Interviewer: The target is SsrA-binding protein: MAKPAKKPVQSVNKAGELVVAQNRAAGYNYHLLERMEAGIVLHGTEVKALREGKANIRDAFVDFKPSGPWLVNAHIAQYMAGGPWNHEPLGNRKLLLHKNEISKWAGRTQSKGLTVIPLRIYFRDGIAKCEIALAQGKKVWDRRQDERNKEARREAETAMYRNRRR

The starting minibinder is: MTLKELLEEALAEIGIDDPDVVEEVIREISDASGVKLDPDTEPDDVSVEDYVTDEDGKPVAYIVLAGEDGQYVLRVTKA

Predicted starting complex, target first:
Amino acid sequence: MAKPAKKPVQSVNKAGELVVAQNRAAGYNYHLLERMEAGIVLHGTEVKALREGKANIRDAFVDFKPSGPWLVNAHIAQYMAGGPWNHEPLGNRKLLLHKNEISKWAGRTQSKGLTVIPLRIYFRDGIAKCEIALAQGKKVWDRRQDERNKEARREAETAMYRNRRR
Amino acid sequence: MTLKELLEEALAEIGIDDPDVVEEVIREISDASGVKLDPDTEPDDVSVEDYVTDEDGKPVAYIVLAGEDGQYVLRVTKA
């Protein structure tokens, strides 16, 4: 008799999370202003595919509609044994947030340059979760300025007989 | 927190305080999950979460329960 997946401690991080998808480029492409955790409504075949790590959220975003927040453009591969009852890989998925959490961010996504993106999808105590972030896109000029600041800093550190790249 | 207490709080936030509705939600979750749930104890073999929100101008509660191979989500709203 198998217990629910909420009790596994192997393969989890220090917060008890089994991370199954990440947007690793988020910090490069965005200034991440705030984060929150959302629930996510999934078909059974989506859960199975996520547990295998077969998801890509790099191009995904959150759309706040009157019907609630939706995770859009997240790719979850079809589950091999799912047959004709499989899910649509790019189907929209409802996110679960409390009313005050939605109110906090829904108006702010109307601001110039602000969007909400998923950072990671994980399981905690058998329940699927999505960490989402209020994000501001970085301009190409901003990234080039960051590289110039790193070069100037490296030159200054070399003059002090120390050179540390980051 | 017992399952009954969790559901009573979530449903009260959306304007439902009828104890018969709470019992029906417990039965529906038990039937969907295949697990007999004791409303008077904390669930220790399953995870249960709730979210209270508004959708399209209506108060809504979502009840999320972890199953063996997935999760179950029940959406409750006032008729």
């Amino acid at each position: 008799m198998a217990k629910p997946a909420k009790k596994p401690v192997q393969s989890v991080n220090k917060a008890g999370e089994l991370v199954v998808a990440q947007n690793r480029a988020a910090g490069y492409n965005y200034h991440l202003l705030e984060r929150m955790e959302a629930g996510i409504v999934l078909h059974g075949t989506e859960v199975k595919a996520l547990r295998e790590g077969k998801a890509n959220i790099r191009d995904a975003f959150v759309d706040f509609k009157p019907s609630g927040p939706w995770l859009v453009n997240a790719h979850i591969a079809q589950y091999m044994a799912g047959g004709p009852w499989n899910h649509e890989p790019l189907g929209n998925r409802k996110l679960l947030l409390h009313k005050n959490e939605i109110s906090k961010w829904a108006g702010r996504t109307q601001s110039k340059g602000l969007t909400v993106i998923p950072l990671r999808i994980y399981f905690r105590d058998g329940i699927a979760k999505c960490e989402i972030a209020l994000a501001q896109g970085k301009k190409v000029w901003d990234r080039r300025q960051d590289e110039r600041n790193k070069e100037a800093r490296r030159e200054a550190e070399t003059a002090m007989y120390r050179n540390r790249r980051r | 927190m017992t399952l009954k207490e969790l559901l009573e709080e979530a449903l009260a936030e959306i304007g439902i305080d009828d104890p018969d509705v709470v019992e029906e939600v417990i039965r529906e979750i038990s039937d969907a999950s295949g697990v007999k749930l004791d409303p008077d104890t904390e669930p220790d073999d399953v995870s249960v979460e709730d979210y209270v929100t508004d959708e399209d101008g209506k108060p809504v509660a979502y009840i999320v329960l972890a199953g063996e191979d997935g999760q179950y989500v029940l959406r409750v709203t006032k008729a």

Designer: All structures and outcomes here come from computational predictions, not measurements.

Interviewer: How do the binder replacements p.Tyr51Val, p.Val52His and p.Ala66Arg compare with the start? Tyr51 contacts target Leu96, Leu97 and Lys129, Val52's backbone bonds to target His98 and Lys99, and Ala66 rests against target Gly126 and Ile127.

Designer: The variant probably underperforms by far, and has no reliable placement. Lost aromatic packing or crowding by arginine could contribute.

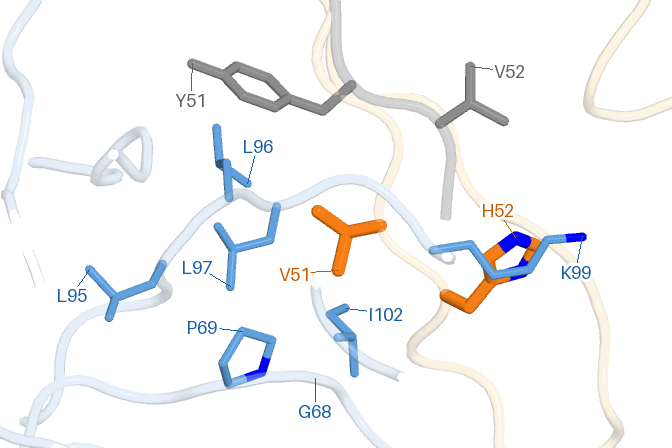
Replacements p.Tyr51Val and p.Val52His are overlaid on the earlier pose, with old side chains gray, new ones orange, and target residues including Leu96, Leu97 and Lys99 blue. Here and below, any dashes link polar atoms that lie close in one sampled model; only those that persist from model to model count as bonds in the text.

Interviewer: Do p.Ile29Met, p.Glu49Asp and p.Asp54Glu favor binding? Helical Ile29 has no stable contact, while first-strand Glu49 and Asp54 form salt bridges with target Lys129 and Lys99, respectively.

Designer: They favor predicted binding, making this the current lead. Both bridges persist and Met29 makes no stable contact, so the gain is unexplained.

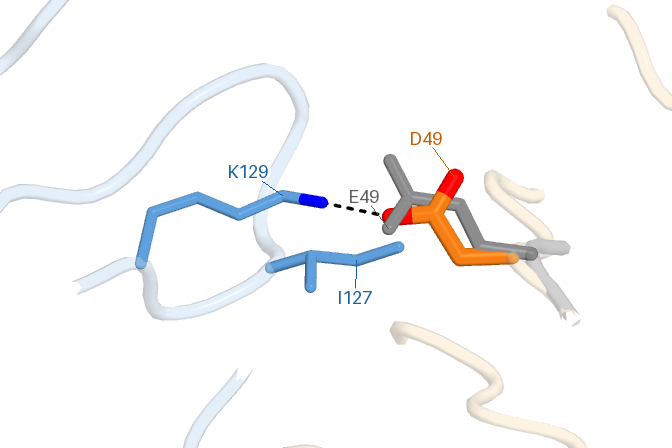
Replacement p.Glu49Asp appears beside target Ile127 and Lys129.

Interviewer: Is the effect of p.Leu6Tyr, p.Glu9Val and p.Ser47Met positive, negative or null? Only Ser47 engages the target, touching Ile127 and bonding to Asp125's backbone.

Designer: Null, as modelled. Met47 keeps only packing against target Asp125, suggesting the serine's hydrogen bond is dispensable.

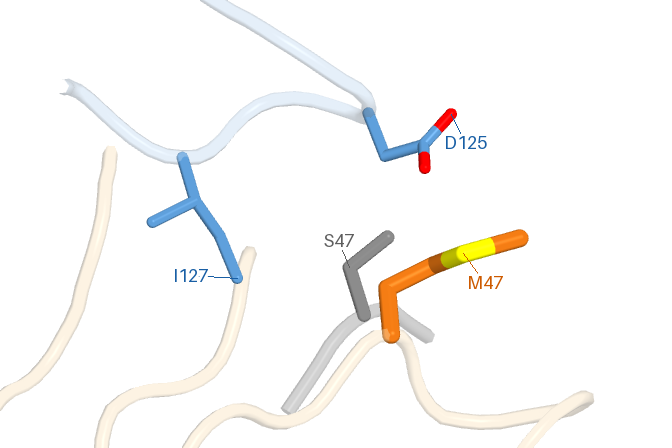
Replacement p.Ser47Met appears with target Asp125 and Ile127.

Interviewer: Do p.Pro43Gln, p.Asp49Glu and p.Thr77Glu improve or worsen binding? Asp49 meets target Ile127 and Lys129, while the other two are loop residues without lasting contacts.

Designer: They improve predicted binding, and this becomes the current lead. Glu49 keeps both partners, and binder Val52 regains its backbone bond to target His98. Opposite swaps at position 49 have now accompanied gains, so neither acid is clearly superior.

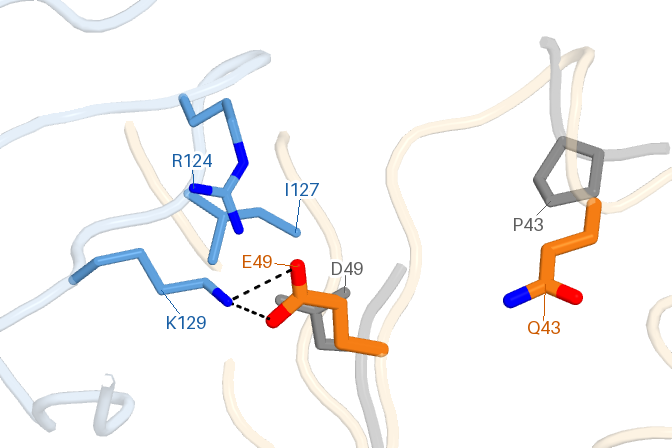
Replacements p.Asp49Glu and p.Pro43Gln appear with target Arg124, Ile127 and Lys129.

Interviewer: Are p.Val52Leu, p.Asp56Tyr and p.Val73Tyr tolerated? Val52 bonds to target His98 and Lys99, loop residue Asp56 meets target Pro66 and Ser67, and Val73 grazes target Val41.

Designer: No, predicted affinity falls sharply, and no dependable arrangement emerges. Three larger side chains may overcrowd the interface.

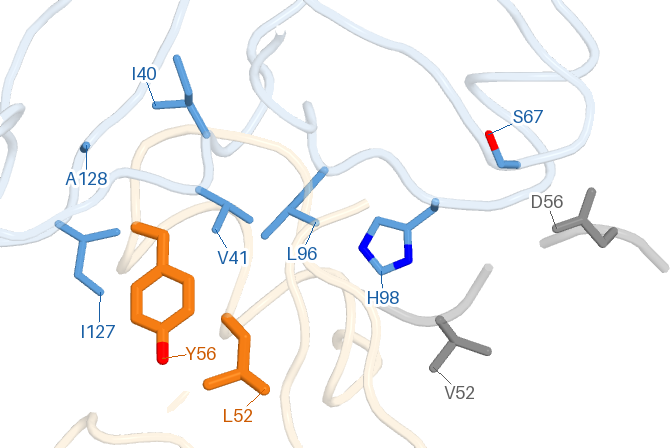
Replacements p.Asp56Tyr and p.Val52Leu are overlaid on the earlier pose, with target Ser67, Leu96 and His98.

Interviewer: What do p.Ile14Leu, p.Ser33Leu and p.Thr53Ser do to the complex? The first two lie in helices without persistent contacts, while Thr53 brushes target Leu97, His98, Lys99 and Ile102.

Designer: They greatly weaken it in the prediction. Ser53 loses only a light touch on target His98, and binder Ala66 gains packing against target Ile127, which hardly explains the drop.

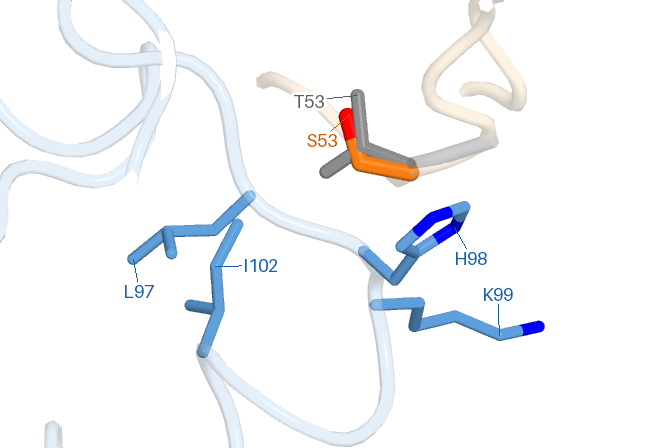
Replacement p.Thr53Ser appears with target Leu97, His98, Lys99 and Ile102.

Interviewer: How do p.Ser47His, p.Tyr51Lys and p.Glu54Val compare with the current lead? Ser47 meets target Asp125 and Ile127, Tyr51 hydrogen-bonds to target Lys129, and Glu54 pairs with target Lys99.

Designer: The variant probably underperforms. His47, Lys51 and Val54 retain some packing but lose their polar bonds, and binder Val52 and Tyr62 lose hydrogen bonds too. Adding positive charge while removing an acid plausibly suits this lysine-rich surface poorly.

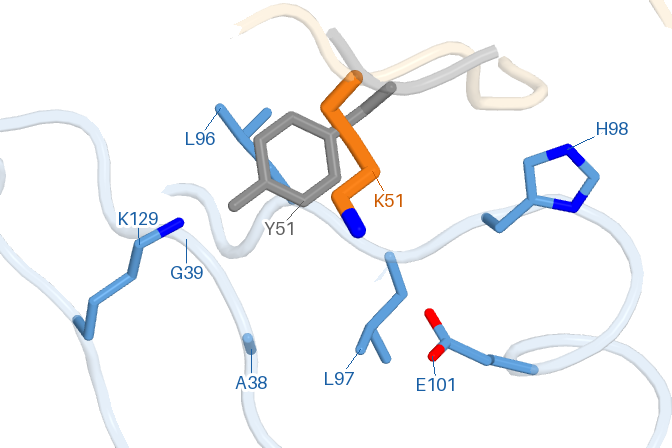
Replacement p.Tyr51Lys appears with target Leu96, Leu97 and Lys129.

Interviewer: Do p.Val48Ile, p.Asp50Glu and p.Ala66Pro favor or disfavor binding? Val48 skims target Ile127, Asp50's backbone bonds to target His98, and Ala66 touches target Gly126.

Designer: Neither, by prediction. Those contacts survive and Pro66 also reaches target Ile127, but binder Ser47 disengages. The gains and losses may cancel.

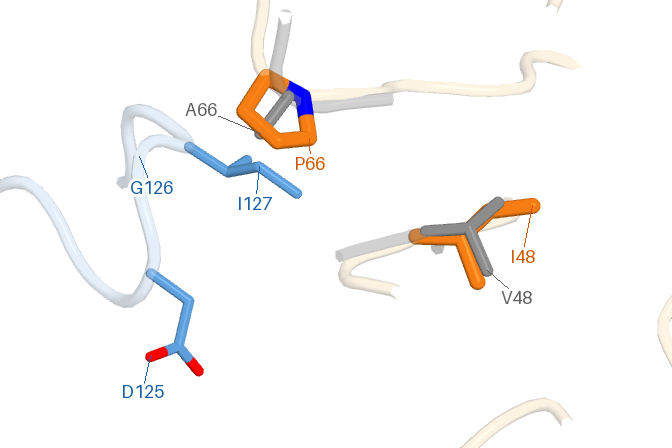
Replacements p.Ala66Pro and p.Val48Ile appear with target Asp125, Gly126 and Ile127.

Interviewer: Is the effect of p.Glu49Pro, p.Asp50Phe and p.Ala66Glu positive, negative or null? The old residues' target partners include Lys129, His98 and Gly126, respectively.

Designer: Negative, as computed. Phe50 and Glu66 keep their contacts, but Pro49 cannot form the salt bridge, and binder Tyr62 loses its bond to target Lys94. Proline, lacking a backbone amide hydrogen, may also disturb the strand.

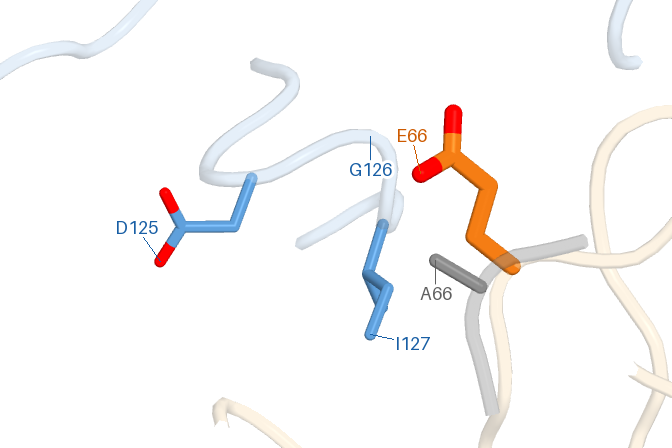
Replacement p.Ala66Glu appears beside target Asp125, Gly126 and Ile127.

Interviewer: Do p.Glu49Arg, p.Ala66Lys and p.Gln71Glu improve or worsen binding? Glu49 pairs with target Lys129, Ala66 touches target Gly126, and third-strand Gln71 bonds to the target backbone at Ile40 and Ala128.

Designer: They worsen predicted binding greatly. Arg49 pairs with target Asp125 but sits near Lys129, which probably repels it. Lys66 still touches target Gly126, Glu71 loses the bond to target Ile40, and binder Glu54 loses its salt bridge. Glutamate's lack of glutamine's hydrogen-bond donor may contribute.

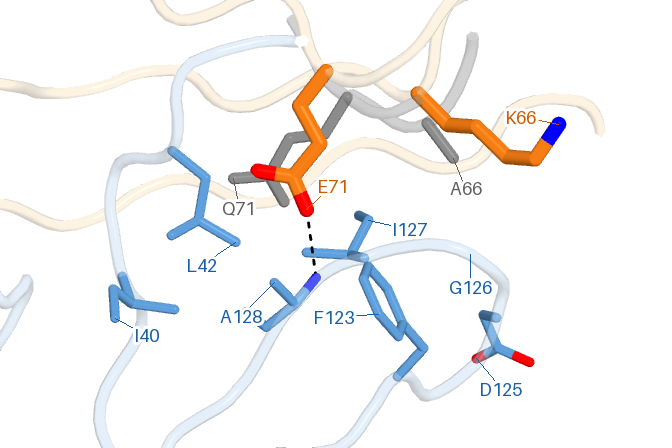
Replacements p.Gln71Glu and p.Ala66Lys appear with target Ile40, Gly126 and Ala128.

Interviewer: Are p.Asp50Glu, p.Ala66Pro and p.Glu77Thr tolerated? Asp50 meets target His98, Ala66 meets target Gly126, and Glu77 has no regular partner.

Designer: Yes, with predicted affinity about unchanged. Again Pro66 adds target Ile127 while binder Ser47 lets go. Glu50 keeps its bond, presumably because that uses the backbone.

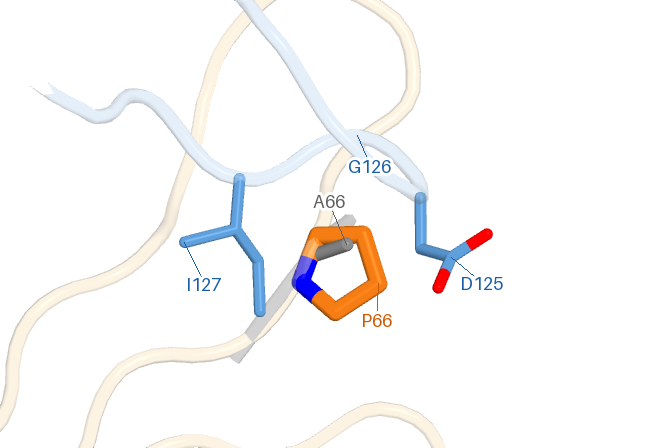
Replacement p.Ala66Pro appears with target Asp125, Gly126 and Ile127.

Interviewer: What do p.Val52Thr, p.Asp56Val and p.Ala66Gln do to the complex? Val52 and Asp56 make backbone bonds with target His98, Lys99 and Pro66, and Ala66 lies against target Gly126.

Designer: They substantially weaken the modelled complex. Those bonds survive, but the binder shifts: Gln66 moves onto target Ile127, binder Val64 leaves it, and Val56 packs against target Pro66 instead of Ser67. Backbone bonds alone seem insufficient to hold the fit.

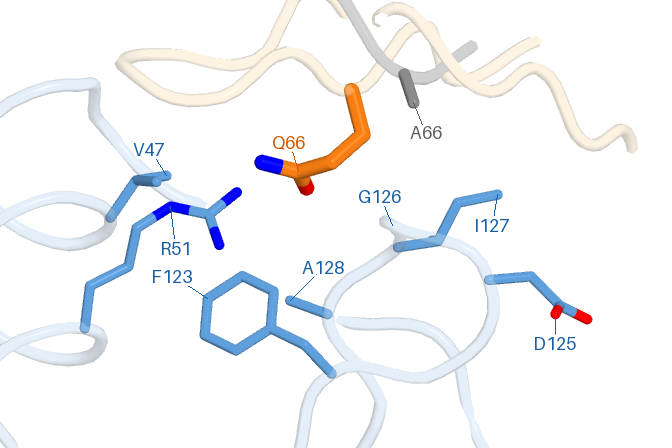
Replacement p.Ala66Gln appears with target Gly126, Ile127 and Ala128.

Interviewer: How do p.Val48Glu, p.Glu49Gln and p.Tyr62Leu compare with the current lead? Val48 grazes target Ile127, Glu49 pairs with target Lys129, and second-strand Tyr62 contacts target Lys94 and Leu96.

Designer: The variant probably underperforms severely, and its placement is uncertain. Glutamine lacks the charge and leucine the hydroxyl, so links to both target lysines may fail.

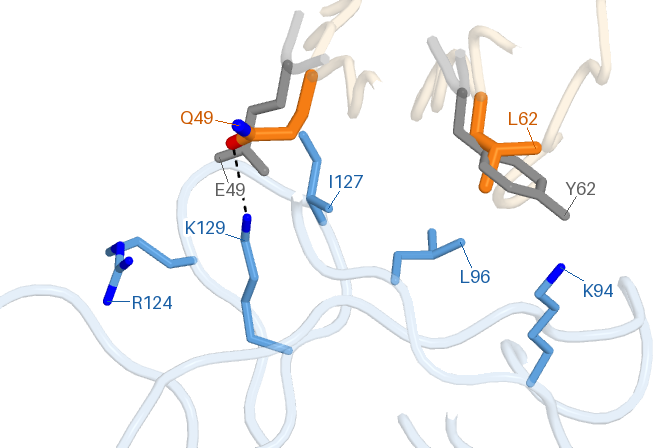
Replacements p.Glu49Gln and p.Tyr62Leu appear with target Lys94, Leu96, Ile127 and Lys129.

Interviewer: Do p.Val21Ala, p.Ser47Ala and p.Val52Pro favor or disfavor binding? Helical Val21 lacks stable contacts, Ser47 bonds to target Asp125, and Val52 to target His98 and Lys99.

Designer: They disfavor predicted binding. Ala47 packs without the hydrogen bond, while Pro52 keeps the bond to target Lys99 but merely leans on His98. Proline's inability to donate a backbone hydrogen bond may matter, though its effect is not isolated.

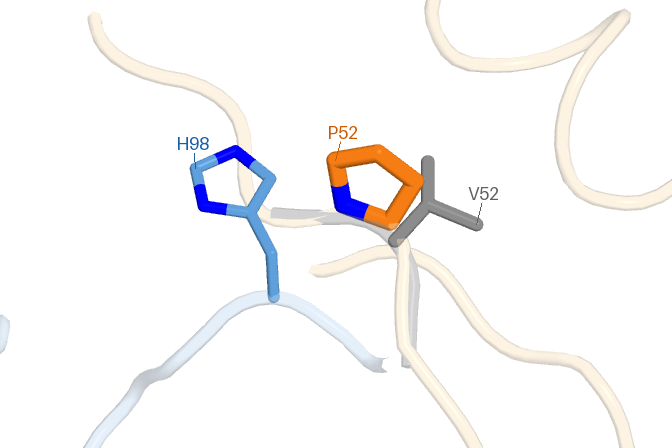
Replacement p.Val52Pro appears beside target His98.

Interviewer: Is the effect of p.Gln43Ala, p.Gly57Asp and p.Glu77Thr positive, negative or null? All are loop positions without consistent target contacts.

Designer: Null, in the prediction. The new residues form no lasting contacts either, which probably explains it.

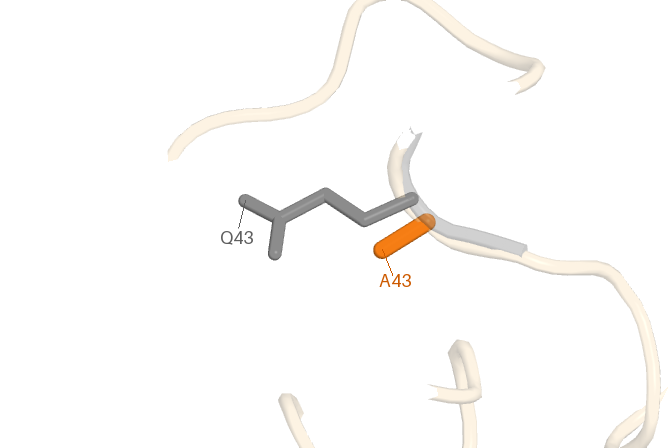
Replacement p.Gln43Ala has no target residue near enough to draw.

Interviewer: Which design is best overall?

Designer: The predictions favor the one carrying p.Ile29Met, p.Pro43Gln, p.Asp54Glu and p.Thr77Glu, with Glu49 restored: MTLKELLEEALAEIGIDDPDVVEEVIREMSDASGVKLDPDTEQDDVSVEDYVTEEDGKPVAYIVLAGEDGQYVLRVEKA

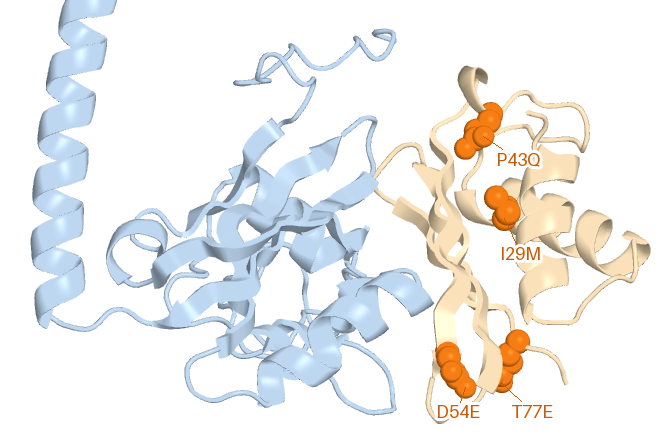
The final complex shows the target pale blue, the binder pale orange, and side chains differing from the start as orange spheres.

Interviewer: What does this target want from a binder?

Designer: The predictions favor acids at binder positions 49, 54 and 55, facing target Lys129, Lys99 and Lys94. Binder Tyr51 and Tyr62 combine packing against target Leu96 with hydrogen bonds to lysines. Compact Val64 and Ala66 cover target Ile127 and Gly126, and Gln71's amide bonds to the target backbone. Binder positions 50, 52 and 56 contribute backbone bonds.

Because replacements come in groups, individual lessons remain inferences. Binder position 47 and loop positions 43, 57 and 77 look permissive, whereas every variant replacing Val52 or Asp56 fares worse. The predictions favor keeping those two, and avoiding positive charge at 49 or 51, proline at 49 or 52, and long side chains at 66.